Designing a minibinder against a Bacteroidota HNH nuclease domain-containing protein

One lysine stands out at the binding site of this target, an HNH nuclease domain-containing protein from Bacteroidota: the starting minibinder meets it with a salt bridge, backbone hydrogen bonds and side-chain packing all at once. Every structure and binding outcome here is a model's prediction, with no assay behind it.

Target sequence: MSKTRKPVAYKLKTILQKEINSLCPFCSDDNVDHFEIHHINENPSENNIENLLMLCPLCHSKITKGDLTYNDVLAAKRYLAIRNQNSNKIQSINKLIIGGDVSNSTIANSLSANTIIYKGKTKPKMEYADGSIGKIAESKNYISYLIKRYNEFKLNEVGKEKMNYKAIYSSIIKEFRASAYQIPLSQIEILSNYLKKRIDNTRLGRINQGKGIKNYSSFEDVY

Starting binder: SIIARGREILSGADPNSKATLDAMKRIFLRIIEEGDEDEDDGPSMFNGIPDDEFDEILEMMLVAIETEDFELFKEMLDRLQEAL

Modelled complex:
């Protein structure tokens, strides 16, 4: 007998809602009164914060149907944890990367100075957050592929002398309020669909669709 | 250039004032408008910057605005200027 259980204390529900900032971590739906709680390892007796994720009913159904995989859910949980720590941690790490004041105990005792990478160098370097698209090679490569595909199609449309290779990166920041590779892995489907629509709406993209020619490979076809 | 002008505007600015944060936001908006607002306007001044580096700089600028980190934002402007 399969049990679906949500006997989660009200206090835990409040913590989970704060964790997601009252927005569905997959689609950003804000109708919090209808949000549901998913058991990440699918063990309904394990009601701890690490095994629970609050999300909208539609995305919860997508998990049940397999449209959002276990790895997608796990990446979202990791991203939320990192994001909630990273408001303070990003500030510390960025000051360290730029060569600001540095707490020596963590760095001096760190297992690798390479974690800080070129402490004291004038050129700061950002690491991709855990749970981000950029942290996972396959996801980063696929998004990079779609971006390159868009730029290829746009180049065909406007020509070499008018081509703007940076426009798509600016568009992504405007749409998602994050750079492409720092977007949570849990939102890769939304980002991919955005990029696919941009490709489809180019002149060549519309021509190809009229001819039954594919404009791009899907993630599943590549990986 | 919008980068040189942005660096000039922020030179000597009070790092803790709302006017400085507003200036950072305006400079950032000008930078992303240069890359996006008018796709038929011709090549970006940033076309010579590797795409991954450009994406990283924009993210750091966005983080600097969200955390009100004036020094990080200035460093990113300097990095853009050096890449031009």
């Amino acid at each position: 007998m399969s049990k679906t259980r949500k006997p989660v204390a009200y206090k835990l529900k409040t913590i989970l809602q704060k964790e997601i900032n009252s927005l569905c971590p997959f689609c950003s739906d804000d109708n919090v009164d209808h949000f549901e709680i998913h058991h990440i390892n699918e063990n309904p007796s394990e009601n701890n914060i690490e095994n629970l994720l609050m999300l909208c009913p539609l995305c919860h159904s997508k998990i049940t149907k397999g449209d959002l995989t276990y790895n997608d859910v796990l990446a979202a949980k990791r991203y939320l944890a990192i994001r909630n720590q990273n408001s303070n941690k990003i500030q510390s790490i960025n000051k360290l990367i730029i060569g600001g004041d540095v707490s020596n105990s963590t760095i001096a005792n760190s297992l690798s100075a390479n974690t800080i990478i070129y402490k004291g160098k004038t050129k700061p370097k950002m690491e991709y957050a855990d749970g981000s698209i950029g942290k996972i090679a396959e996801s980063k490569n696929y998004i990079s592929y779609l971006i390159k595909r868009y730029n290829e199609f746009k180049l065909n449309e406007v020509g070499k002398e008018k081509m703007n290779y940076k426009a798509i990166y600016s568009s992504i920041i405007k749409e998602f309020r994050a750079s492409a590779y720092q977007i949570p892995l849990s939102q890769i489907e939304i980002l991919s669909n955005y990029l696919k629509k941009r490709i489809d709406n180019t002149r060549l993209g519309r021509i190809n669709q009229g001819k039954g020619i594919k404009n791009y490979s899907s993630f599943e076809d590549v990986y | 250039s919008i980068i040189a002008r942005g660096r000039e505007i922020l030179s000597g600015a009070d790092p803790n004032s709302k006017a400085t944060l507003d200036a950072m936001k305006r400079i950032f908006l000008r930078i992303i408008e240069e890359g996006d607002e008018d796709e038929d306007d011709g090549p970006s001044m940033f076309n010579g910057i590797p795409d991954d580096e450009f994406d990283e700089i924009l993210e750091m600028m966005l983080v600097a605005i969200e955390t009100e980190d004036f020094e990080l934002f200035k460093e990113m402007l300097d990095r853009l200027q050096e890449a031009l």

The lysine is K166. The binder's second helix lies against target S170, I173 and K174, the following loop runs past K166, the third helix covers Y169 and M126, and the fourth reaches P124. Edits are always to the 84-residue binder, so higher residue numbers belong to the target. Each step is made from, and compared with, the current lead, initially the starting design.

The first step pairs D51V with F54Y and ranks far worse. In the lead, binder D51 forms a salt bridge with target K166 and a hydrogen bond with Y169, while F54 rests against both. Valine can make neither polar bond, but the variant cannot be placed reliably, and either edit could be responsible.

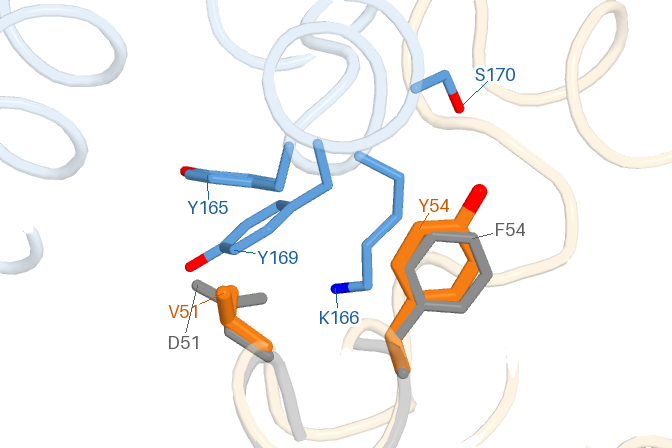
D51V and F54Y overlaid on the earlier pose, with old side chains gray, new ones orange, and target Y165, K166, Y169 and S170 blue. Dashes in these pictures mark polar contacts in a single prediction; the text follows the consensus of the predictions, so the two can differ.

F54E with L62Q is expected to reduce affinity sharply. Binder F54 offers a ring to target K166 and Y169, and L62 grazes R177 and A178. Making both polar plausibly removes useful packing, though the model finds no dependable pose to support that reading.

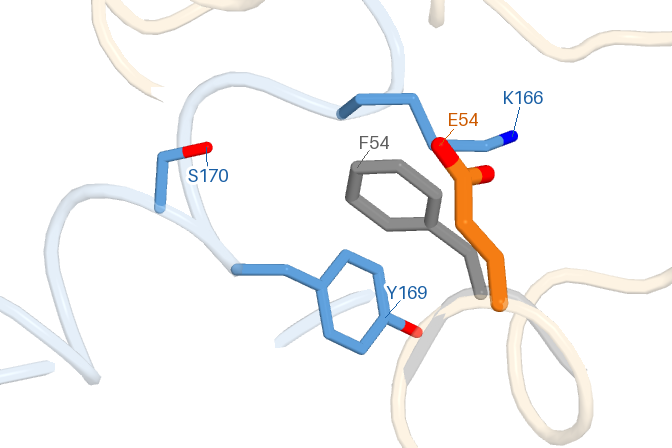
F54E overlaid on the earlier pose, beside target K166, Y169 and S170.

I32M leaves the ranking about level. Isoleucine contacts target S170 and K174, with a backbone hydrogen bond to S170. The flexible methionine loses that bond and adds contact with I173, for no clear net benefit, and is not kept.

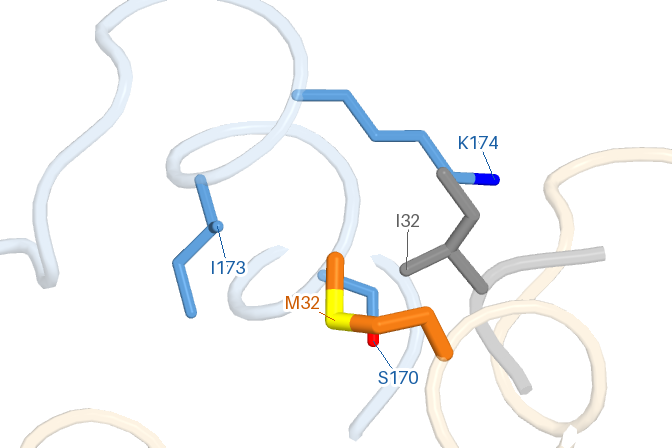
I32M with target S170, I173 and K174.

Together, I32D and G35Y rank worse. The binder adopts a different pose: position 32 leaves target S170 and K174 to hydrogen-bond with T122, and position 35 exchanges a backbone bond with A167 for a hydrogen bond to K166. The new charge, the added bulk or both may fit the original arrangement poorly.

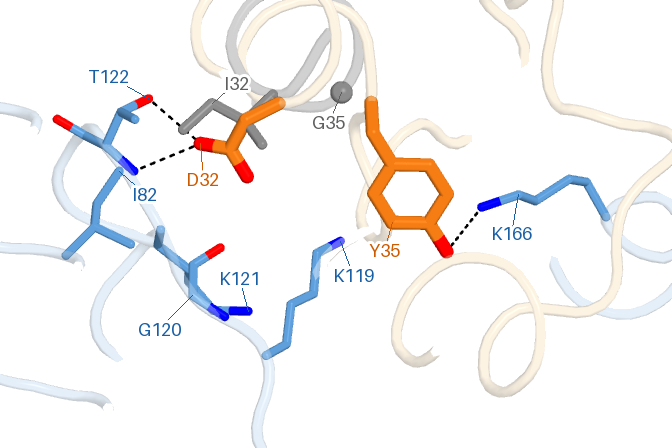
I32D and G35Y near target K119, K121, T122 and K166, with the old binder overlaid on the new pose.

N47L is expected to reduce affinity. In the binder's loop, N47 hydrogen-bonds to the backbone of target M163 and Y165, and through its own backbone to K166. Leucine has no polar side-chain group and only brushes K166. New packing elsewhere, on target E161 and I116, apparently does not compensate.

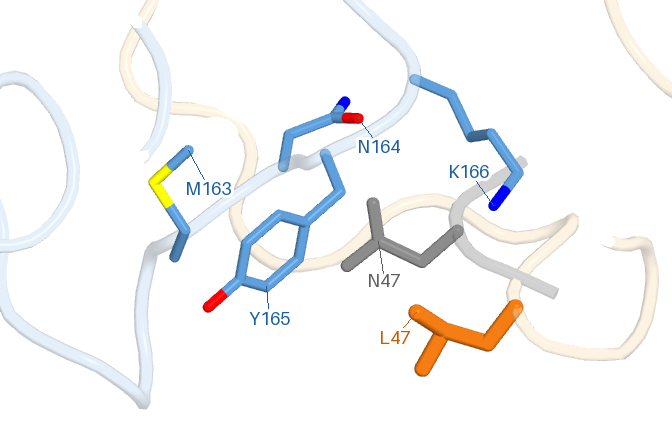
N47L beside target M163, N164, Y165 and K166.

The step combining P43N and N47E ranks worse. Position 43 trades packing on target K162 for a hydrogen bond to the E161 backbone. Glutamate at 47 retains the bond to Y165 and gains a salt bridge with K166, but lacks the bond to M163. Attractive new polar contacts need not add up to a better design.

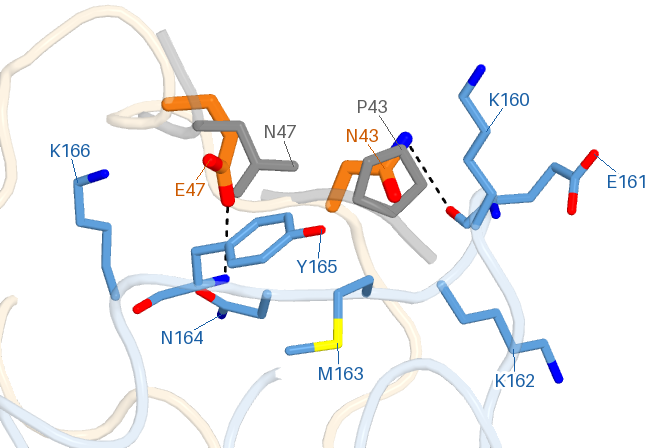
P43N and N47E along target K160 through K166.

With E75F, the design ranks worse. Binder E75 sits against target P124, whereas the phenylalanine, in a shifted pose, lies on target F26, A76 and Y79. Binder S44 also loses its contact with K166. The ring may draw the binder toward another surface at the expense of its original fit.

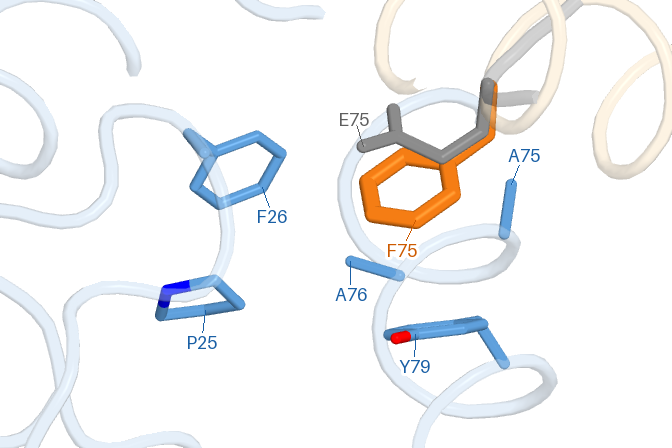
E75F near target F26, A76 and Y79, with the old binder overlaid on the new pose.

I32L ranks far better and becomes the current lead. Leucine keeps the packing on target S170 and K174 and adds I173, though the backbone bond to S170 and two hydrogen bonds from the third helix disappear. Methionine reaches the same three residues without benefit, so contacts alone do not explain the gain. Leucine's shape, branched farther out than isoleucine and less flexible than methionine, may suit this helical position better.

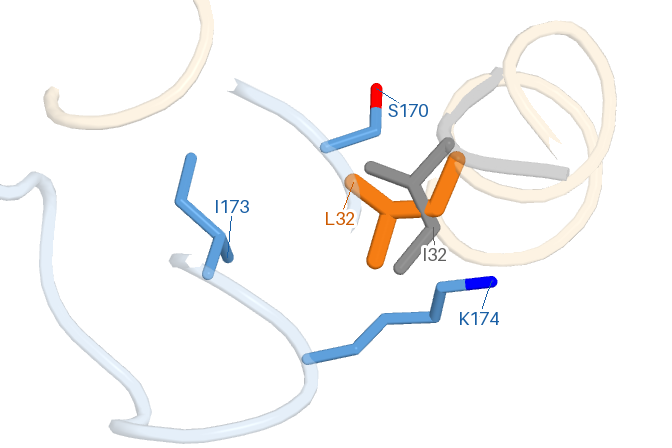
I32L against target S170, I173 and K174, with the old binder overlaid on the new pose.

D51E is expected to reduce affinity. The longer side chain still hydrogen-bonds to target Y169 and lies along Y165 and K166, but the salt bridge with K166 is gone. Since the charge is unchanged, where the carboxylate sits seems to matter.

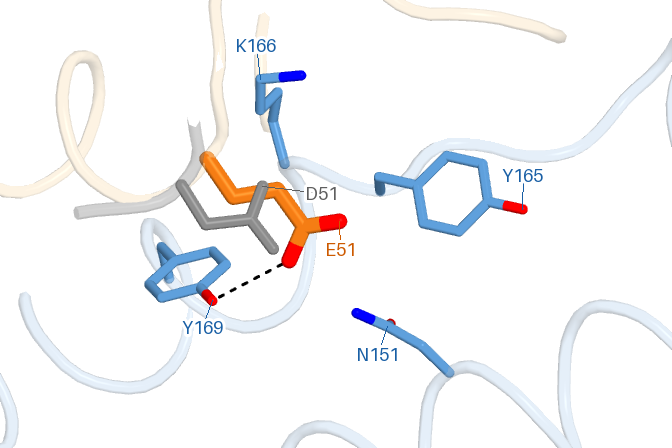
D51E with target N151, Y165, K166 and Y169.

S44Y ranks far worse. Serine and tyrosine both touch target N164 and K166, so the local contacts offer little explanation. Elsewhere, binder E34 loses a backbone bond to N164 and L62 leaves R177, suggesting that a large ring in this loop disturbs how the binder sits.

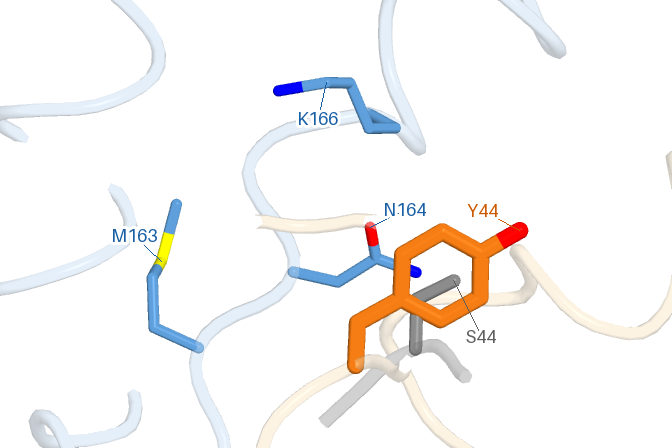
S44Y beside target M163, N164 and K166.

D36I with E59M is expected to enhance affinity, and both join I32L in the current lead. Binder D36 has no stable target contact going into this step, while isoleucine lies against S170, S171 and K174. Methionine at 59 gives up glutamate's hydrogen bonds to S112 and the S179 backbone, keeps the packing on M126, S179 and Q182, and adds A178. Both edits replace an acid with nonpolar surface, which may be the benefit, but neither is tested alone.

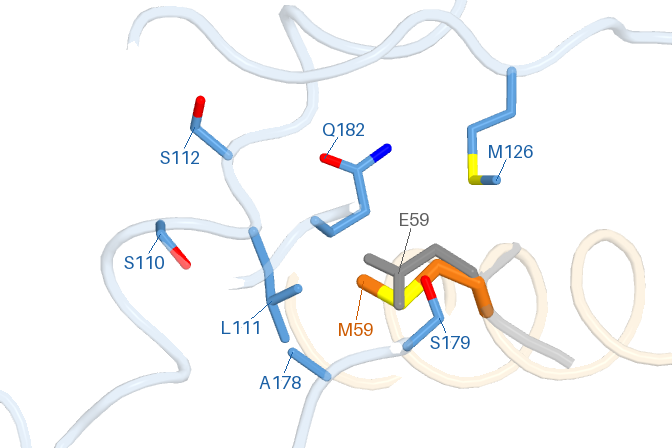
E59M among target S112, M126, A178, S179 and Q182.

The pair E39D and M59L ranks worse. Binder E39 hydrogen-bonds to target Y150, touches A167 and forms a salt bridge with R198; the shorter aspartate holds none of these steadily. Leucine at 59 loses contact with A178. Reduced reach is a plausible cost at either position.

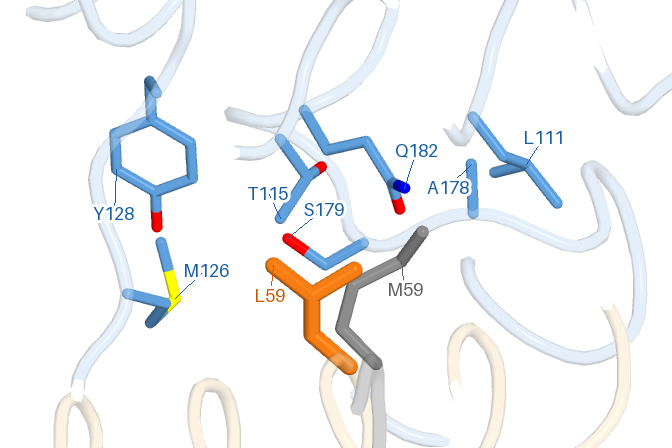
M59L with target M126, Y128, A178, S179 and Q182.

A large reduction in affinity is expected from E39Y with D51M. Tyrosine at 39 rests on target N164 instead of bonding to Y150 and R198. Methionine at 51 lies along Y165, K166 and Y169 but cannot pair with the lysine's charge. Both edits thus exchange salt bridges for packing, and binder N47 also loses its bond to Y165.

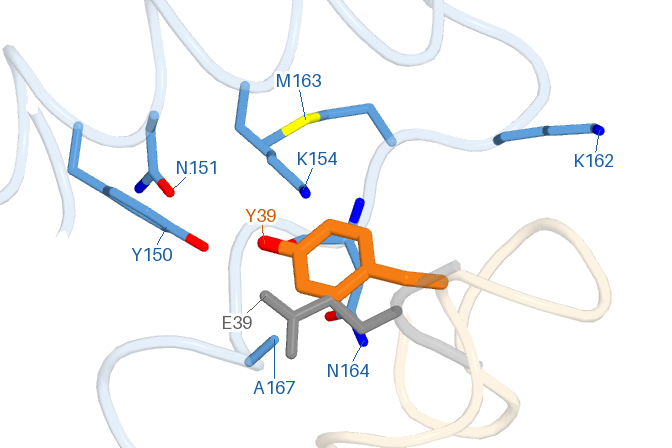
E39Y near target Y150, K154, N164 and A167.

F46D plus L62W ranks far worse. Position 46 moves from a glancing contact with target K166 to packing on Y165, and tryptophan at 62 extends beyond R177 to I93, L111 and I173. The pose shifts, and binder L32, G35 and N47 lose contacts with S170, N164 and M163 respectively. Those losses may outweigh the larger ring's added surface.

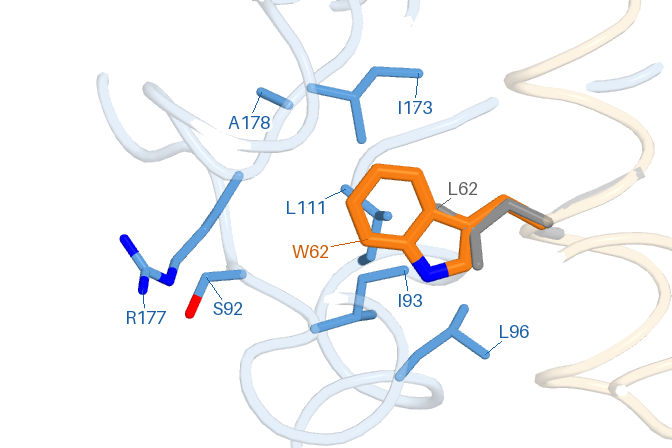
L62W among target I93, L111, I173 and R177, with the old binder overlaid on the new pose.

D40L makes little difference to the ranking, and the lead is unchanged. Aspartate forms a salt bridge with target K154, while leucine finds no lasting partner. This particular bridge appears to contribute little.

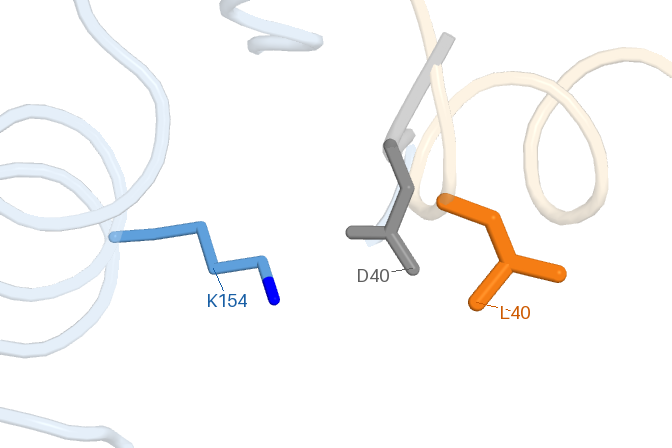
D40L and target K154.

Combining D51Y with M59L ranks far worse. Tyrosine removes the charge that pairs with target K166, and leucine replaces the methionine lying against M126, A178, S179 and Q182. The variant's pose is too uncertain to interpret, although the result agrees with the other steps that replace binder D51.

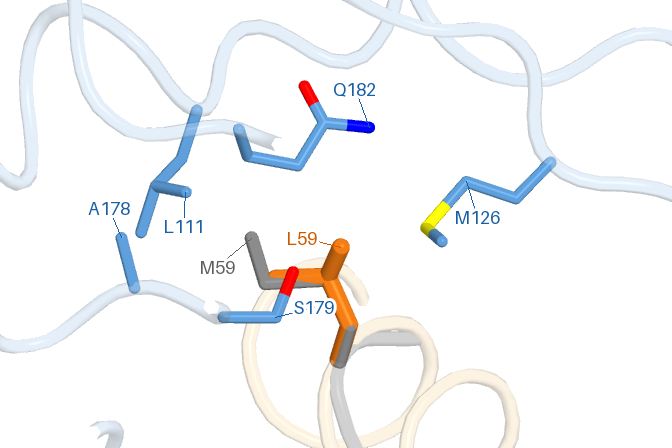
M59L overlaid on the earlier pose, near target L111, M126, A178, S179 and Q182.

L62Q alone is expected to reduce affinity. Like leucine, glutamine rests on target R177, and it adds a hydrogen bond to that residue's backbone. The bond may not repay the cost of taking a polar amide out of water.

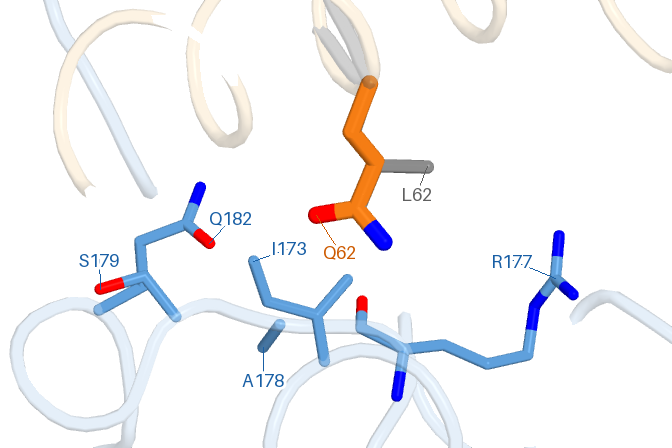
L62Q beside target I173, R177 and A178, with the old binder overlaid on the new pose.

The step with L58I and L72W ranks far worse. Position 58 still touches target I173, and tryptophan at 72 adds K119 to the existing P124 contact. However, binder S44, E56 and L62 lose contacts with N164, the M126 backbone and R177 respectively. Either the altered branching or the extra bulk could be unsettling the wider interface.

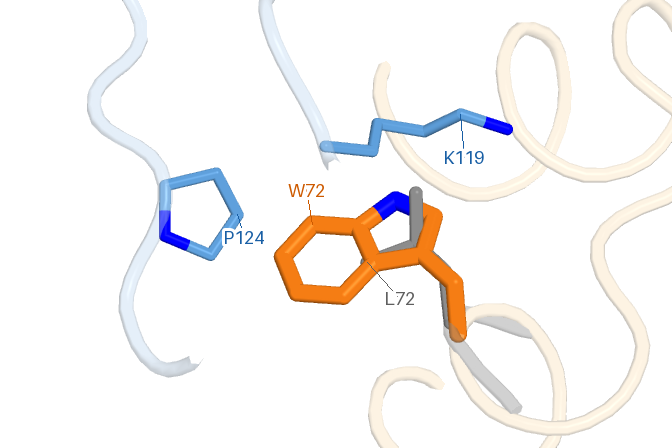
L72W near target K119 and P124, with the old binder overlaid on the new pose.

The best design overall carries I32L, D36I and E59M. It ranks far better than the start, and its interface is predicted with confidence.

Final binder: SIIARGREILSGADPNSKATLDAMKRIFLRILEEGIEDEDDGPSMFNGIPDDEFDEILMMMLVAIETEDFELFKEMLDRLQEAL

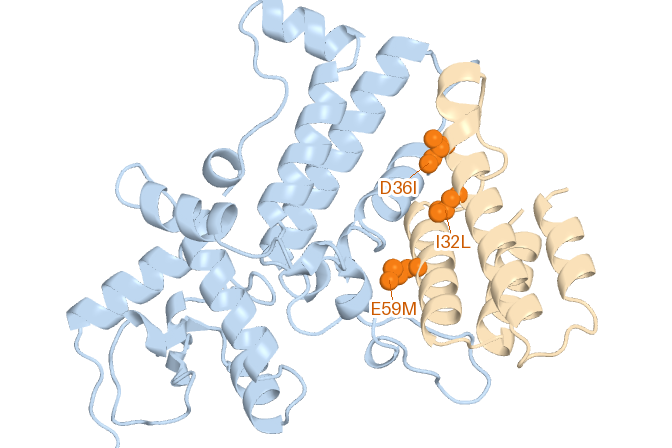
The final complex, with the target pale blue, the binder pale orange, and the I32L, D36I and E59M side chains as orange spheres.

Against this target, the predictions favor medium-sized nonpolar side chains on the helical face around S170, I173 and K174. Leucine at binder position 32 is the clearest single gain. Isoleucine at 36 on that face and methionine at 59, against target M126, A178, S179 and Q182, are favored as a pair. Binder F54, L58 and L62 supply further packing on Y169, I173 and R177, although only position 62 is tested alone.

The favored polar contacts are precisely placed: aspartate at binder 51 for target K166, asparagine at 47 for the M163 and Y165 backbone, and, on the evidence of paired edits, glutamate at 39 for Y150 and R198. The bridge from binder D40 looks dispensable. The predictions argue against changing the length of the acids at 39 and 51, making 62 polar, or enlarging S44 to a ring. Every step that introduces a new aromatic side chain ranks worse, even where it adds contacts, so the model prefers modest side chains that fit the existing interface.